# Editing a nanobody against ZapA

The target is cell division protein ZapA from Nitrospirota.

Target sequence: MGSIEVDILGQKYTIKGDAPEDYIKKLAAFVDLKLKEVHSSSPSMAPLKAAILVSLNIADELHRLREEHEKAAKNIEEKAKVLTGLFD

Starting nanobody, numbered sequentially rather than by an antibody scheme: EVQLVESGGGLVQPGGSLRLSCAASGFSFGNVRMSWVRQAPGKGLEWIGTIYLLGSTRYNPSLKSLVTISRDNSKNTLYLQMNSLRAEDTATYYCAALVFMFEGDTIYAKYYWGQGTTVTVSS

Predicted structure:
Amino acid sequence: MGSIEVDILGQKYTIKGDAPEDYIKKLAAFVDLKLKEVHSSSPSMAPLKAAILVSLNIADELHRLREEHEKAAKNIEEKAKVLTGLFD
Amino acid sequence: EVQLVESGGGLVQPGGSLRLSCAASGFSFGNVRMSWVRQAPGKGLEWIGTIYLLGSTRYNPSLKSLVTISRDNSKNTLYLQMNSLRAEDTATYYCAALVFMFEGDTIYAKYYWGQGTTVTVSS
Repeated sequence: MGSIEVDILGQKYTIKGDAPEDYIKKLAAFVDLKLKEVHSSSPSMAPLKAAILVSLNIADELHRLREEHEKAAKNIEEKAKVLTGLFD
Repeated sequence: EVQLVESGGGLVQPGGSLRLSCAASGFSFGNVRMSWVRQAPGKGLEWIGTIYLLGSTRYNPSLKSLVTISRDNSKNTLYLQMNSLRAEDTATYYCAALVFMFEGDTIYAKYYWGQGTTVTVSS
């Protein structure tokens, strides 16, 4: 992979490393899109504040999806416990 | 000011279809996961589904075959498509979101709900 150049909120950044290029570009494009959406809603907001809001929204989604995954795993465990409870 | 406004409710016959809309303003719509919730008369709140930032959707298993959630970020609008409607789908339908906003140097994290749109399924 080597290095790639991405645009985030009008600034260019070089990303270097071993990661798949297409994946890293996808992450940068997603973050850039979310930052631009915040900017459109609040054009005078400082870039750091915009980054904090984007981070909070991404973290919220991450934890909600993780909570859903844990809930689904727990439902499977509850059904298994009911079946084993029939032998007690 | 954050506002969520549901519309598209009304009277529909059993077996019919209806599309509800939720118009959003006052926040960065594309940055926020959005949910649909309903409340049938005399019942508690029932989660219908949620659409996430990447566009994936999750649904209440009991409703999954009957509903589809979509969003149009360019119009700041969330949609709920309902098909094969039954009398038990009579309810007030709300869109909802957790929104983070700066006011000065303070971040507010609040849940917002619309006023709801009423769907009545009746012959």

All structures and binding outcomes here are computed, not measured.

1. Problem: Do N31V and L54S make the starting nanobody a better or a worse binder? Solution: A better one, by prediction. In CDR1, V31 gives up asparagine's hydrogen bond to the backbone of target K34 but rests against target K34, V38 and N57. In CDR2, S54 trades leucine's contact with target F30 for a side-chain hydrogen bond to target E61. Either the nonpolar fit or the polar bond could be responsible. Both edits enter the template, the best design so far.

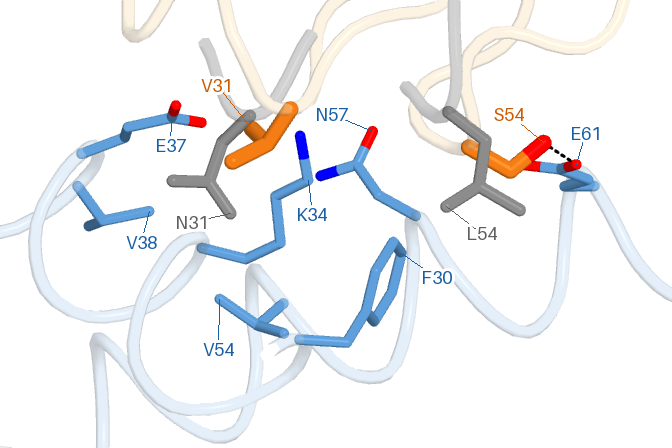
N31V and L54S near target F30, K34, V38, N57 and E61, with old side chains gray, new ones orange and target residues blue. The close-ups each come from a single predicted structure, whose polar contacts are dashed; the text goes by what most predictions agree on, which may be fewer bonds.

2. Problem: If the template acquires R33Q and L53W, which way does predicted binding move? Solution: Downward, so the template stays. Binder Q33 keeps only a hydrogen bond where arginine forms a salt bridge with target D60. Binder W53 still touches target F30 and K34 but loses leucine's packing against N57, I58 and E61. The missing charge, the bulky ring or both may be at fault.

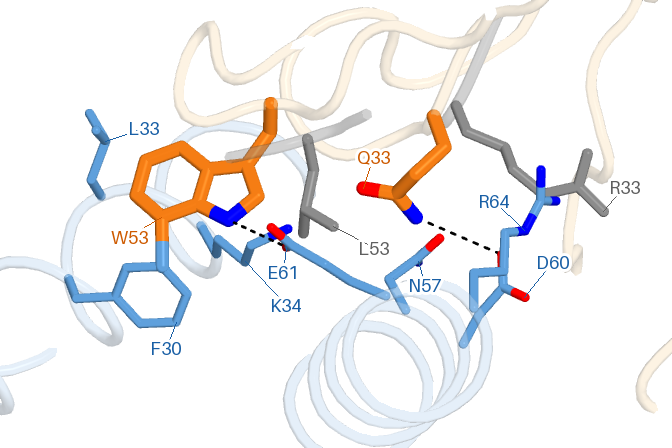
L53W and R33Q near target F30, K34, N57, D60 and E61.

3. Problem: Do V31L and R58L leave binding better or worse than the template's? Solution: Neither; it is modelled as about equal, and neither edit is kept. Binder L31 exchanges target V38 for V54, another nonpolar partner. Binder L58 still touches target E68 without arginine's salt bridge, which suggests that this charge pair is dispensable.

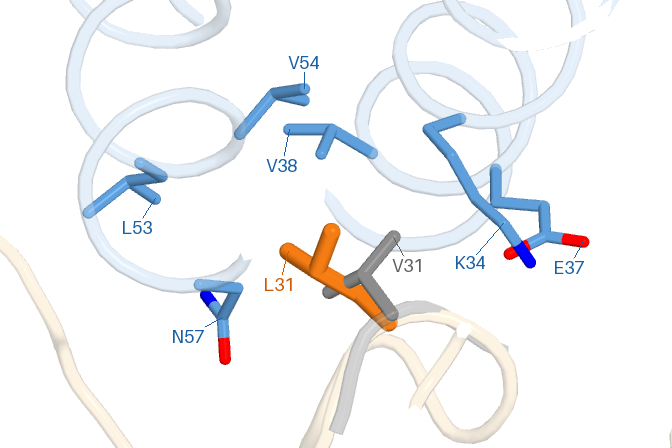
V31L near target K34, E37, V38, V54 and N57.

4. Problem: Is the variant with V31Q, L53H and F100W worth pursuing? Solution: No, it is predicted to bind far worse. Binder Q31 and W100 both lose contact with target N57, while binder S28 lets go of target V38 and S41. Binder H53 keeps leucine's neighbours and adds a hydrogen bond to target E61. Burying polar groups may cost more than the new bonds repay, though no single edit can be blamed.

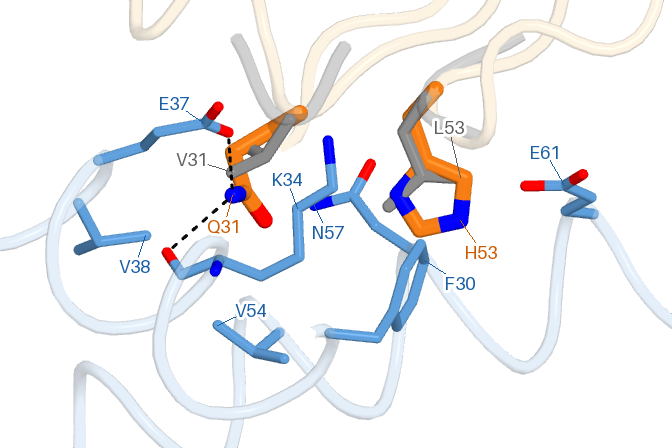
L53H and V31Q near target F30, K34, E37, V38 and E61.

5. Problem: What is the verdict on S54L and R58L? Solution: Neutral in the prediction, so the template stands. Binder L54 regains target F30 but loses serine's side-chain bond to E61, and binder L58 swaps the salt bridge with target E68 for added contact with R64. Undoing L54S at no evident cost hints that N31V matters more in the first variant, although R58L clouds the comparison.

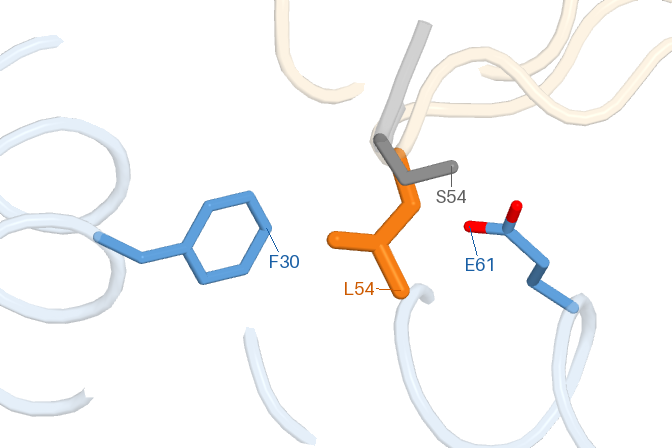
S54L beside target F30 and E61.

6. Problem: Do M101Q and Y111D make a better or a worse binder? Solution: Neither; expected binding stays comparable, and the edits are set aside. In CDR3, M101 only grazes target L53, while Y111 lies against target G85 and L86. Neither replacement holds a lasting contact, so those peripheral interactions probably contribute little.

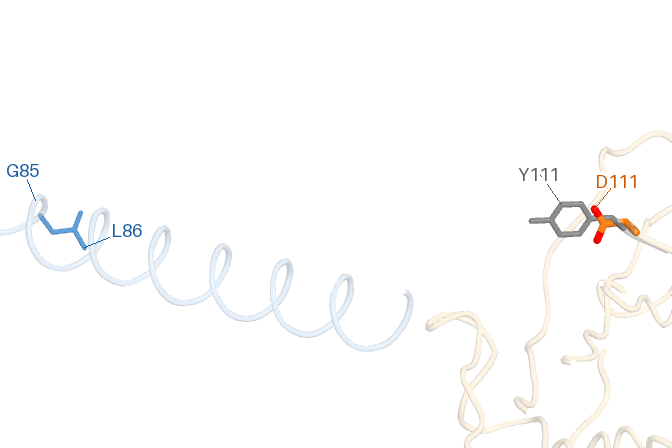
Y111D beside target G85 and L86.

7. Problem: With S35R and G104F added, where would binding go? Solution: Probably nowhere; the prediction is flat and the template unchanged. Binder S35 only brushes target L86, and R35 finds no stable partner. Binder position 104 bonds to target K49 through its backbone, which phenylalanine does just as glycine does, without its ring adding a contact.

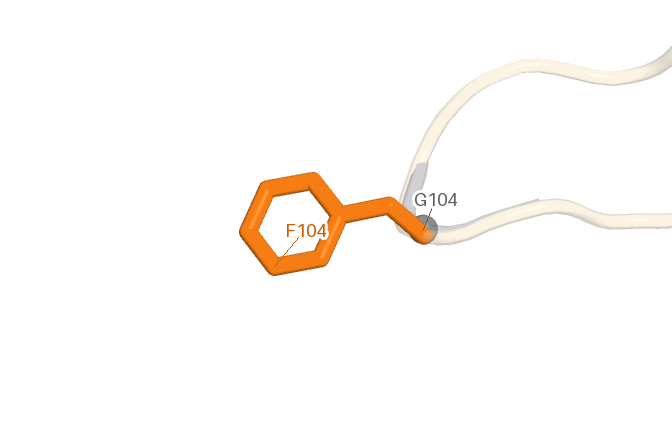
G104F, with no target residue near enough to draw.

8. Problem: Do L53R and Y111T improve or weaken binding relative to the template? Solution: They weaken it greatly in the model and are dropped. Binder R53 gains a salt bridge with target E37, but abandons leucine's packing on F30, K34, N57, I58 and E61 and brings a positive charge near K34. Binder T111 still touches target L86. Since position 111 tolerates aspartate in variant 6, L53R is the likelier cause.

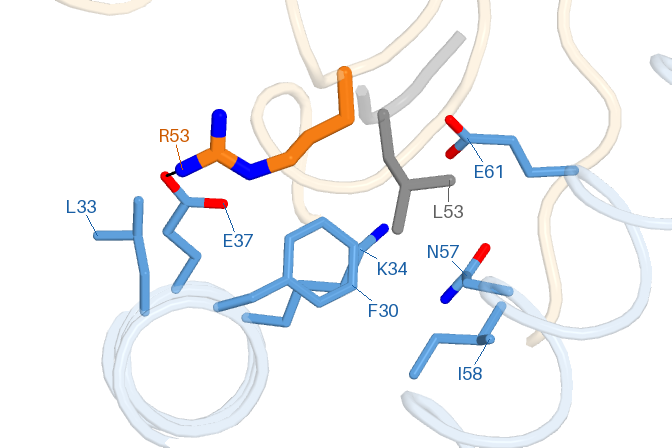
L53R near target F30, K34, E37, N57, I58 and E61.

9. Problem: Is V31T with L53W worth taking forward? Solution: No, its computed binding is worse. Binder T31 loses valine's contacts with target V38 and N57, and binder W53 packs only against target F30 and K34. Binder F100 also loses target N57. Every variant replacing binder L53 so far fares worse, suggesting that leucine fits this spot particularly well, though each carries other edits.

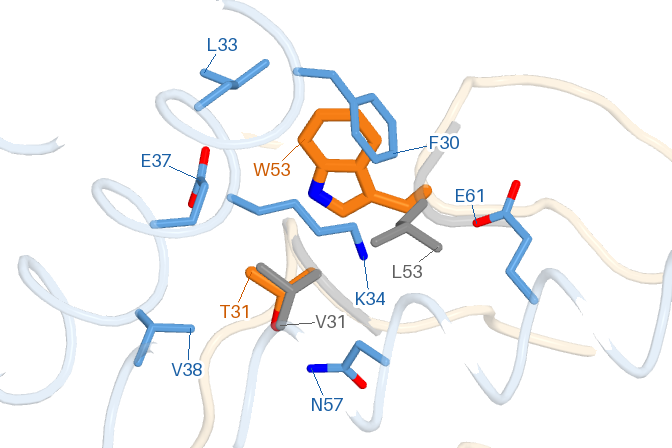
L53W and V31T near target F30, K34, E37, V38 and N57.

10. Problem: Verdict on S28T and V31L? Solution: Neutral for predicted binding, and neither is adopted. Binder T28 preserves serine's hydrogen bond to target S41 and its contact with V38. Binder L31 leaves target V38 but reaches target L53 and V54. Both edits conserve their chemistry, and the extra bulk appears to buy nothing.

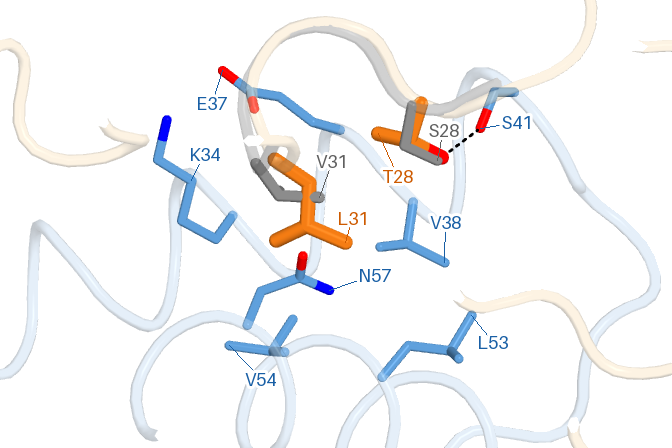
V31L and S28T near target K34, V38, S41, L53 and V54.

11. Problem: Do R33D and Y52R turn the template into a better or a worse binder? Solution: A far worse one, as modelled, so both are discarded. Binder D33 loses the salt bridge with target D60 and puts a negative charge beside D60 and E61. Binder R52 gains a salt bridge with target E68 but loses tyrosine's contact with R64. Repulsion at the acidic patch is a plausible cause, though it is not isolated.

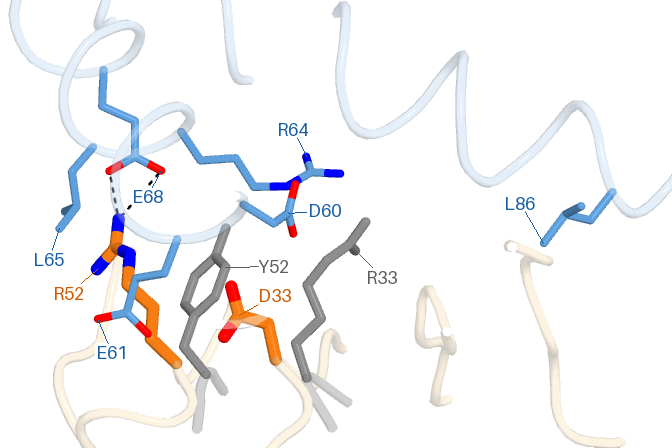
Y52R and R33D near target D60, E61, R64, L65 and E68.

12. Problem: Suppose the template takes on S28A and L98F: which way does binding move? Solution: Upward, the prediction says, and this becomes the new template. Binder A28 stays against target V38 but loses the hydrogen bond to S41. Binder position 98 hardly reaches target D60 as either leucine or phenylalanine. The contacts do not explain the gain, and neither edit can claim it alone.

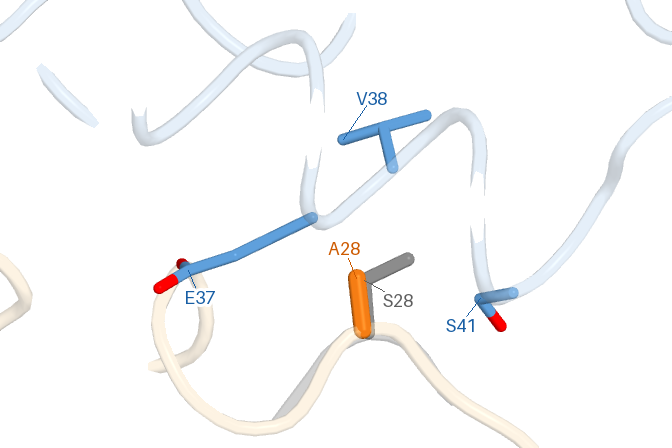
S28A beside target E37, V38 and S41.

13. Problem: Do R33Y, S56Q and F102M leave binding better or worse? Solution: Far worse by prediction, so none is kept. Binder Y33 hydrogen-bonds to target R64 but forfeits the salt bridge with D60. Binder M102 loses the ring's contact with target I52, and binder Q56 has no steady partner. As in variants 2 and 11, losing binder R33 accompanies a decline, but the missing aromatic ring may also matter.

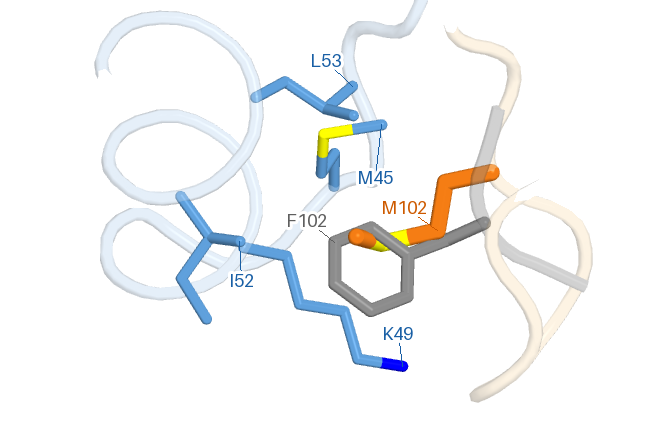
F102M near target M45, K49, I52 and L53.

14. Problem: Is the R58N and F102W variant worth pursuing? Solution: Not for binding, which is predicted to be about unchanged; the template stays. Binder W102 keeps phenylalanine's contacts, reaches target M45 and hydrogen-bonds to the backbone of target K49. Binder N58 touches target E68 without a salt bridge. A gain and a loss may cancel, or both may be small.

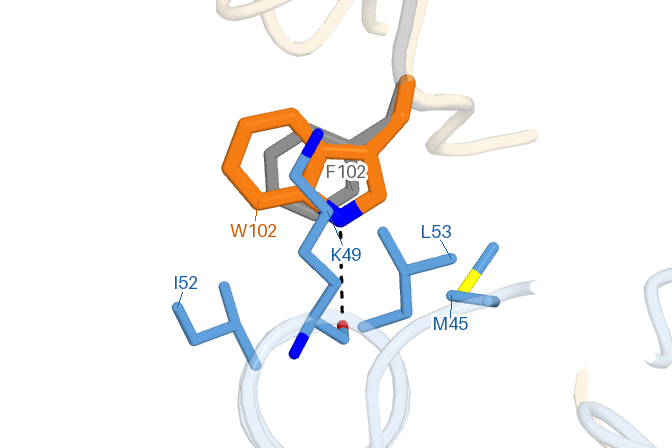
F102W near target M45, K49, I52 and L53.

15. Problem: What is the verdict on S54F and M101E? Solution: Detrimental to modelled binding, so both are left out. Binder F54 adds packing against target I58 and E61 but loses serine's side-chain bond to E61, while binder E101 makes no lasting contact. Leucine loses that same bond without evident harm in variant 5, so the contacts give no clear explanation. The ring's bulk or the added negative charge could be responsible.

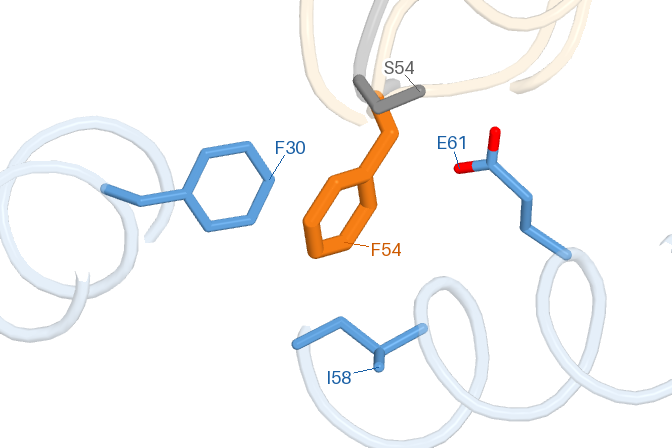
S54F beside target F30, I58 and E61.

16. Problem: Do S56R, R58N and F102W make a better or a worse binder? Solution: A better one, by prediction, and all three are kept. Binder S56 only skims target E61, whereas R56 forms salt bridges with target E61 and E68 and lies against L65. Binder N58 hydrogen-bonds to target E68, and binder W102 again reaches target M45. Variant 14 differs only in lacking S56R, so that edit earns the credit in this setting, probably because a long, positive side chain suits the acidic patch.

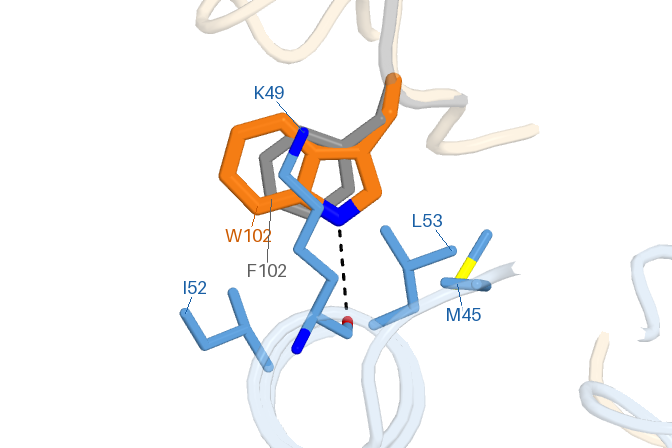
F102W beside target M45, K49, I52 and L53.

The best design carries S28A, N31V, L54S, S56R, R58N, L98F and F102W. It is predicted to bind far better than the starting nanobody, with moderate confidence in the modelled interface.

Final sequence: EVQLVESGGGLVQPGGSLRLSCAASGFAFGVVRMSWVRQAPGKGLEWIGTIYLSGRTNYNPSLKSLVTISRDNSKNTLYLQMNSLRAEDTATYYCAAFVFMWEGDTIYAKYYWGQGTTVTVSS

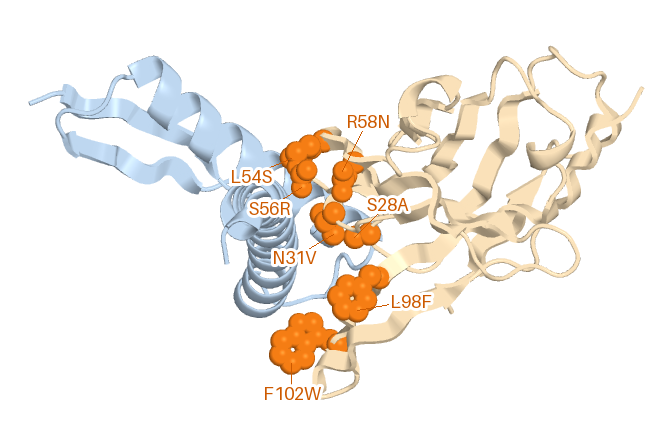
The whole final complex, with the target pale blue, the binder pale orange and side chains that differ from the start as orange spheres.

So what does ZapA want from a binder? The predictions favor positive charge facing its acidic D60, E61 and E68. Binder R33 pairs with target D60, and binder R56 spans the two glutamates. Placement seems to matter, since arginine appears dispensable at binder position 58 and finds no partner at 35.

They also favor medium-sized aliphatic side chains against target F30, K34, V38, N57 and I58: leucine at binder position 53, and valine or leucine at 31. Nearby, alanine suffices at binder position 28, and serine or leucine serves at 54. In CDR3, the favored designs keep F100 against target L56 and N57, and phenylalanine or tryptophan at 102 against target K49, I52 and L53.

The edits to avoid, each seen only alongside others, are those that remove binder R33, put an aromatic or charged residue at binder position 53, or make position 31 polar. Extra contacts alone do not reliably improve predicted binding.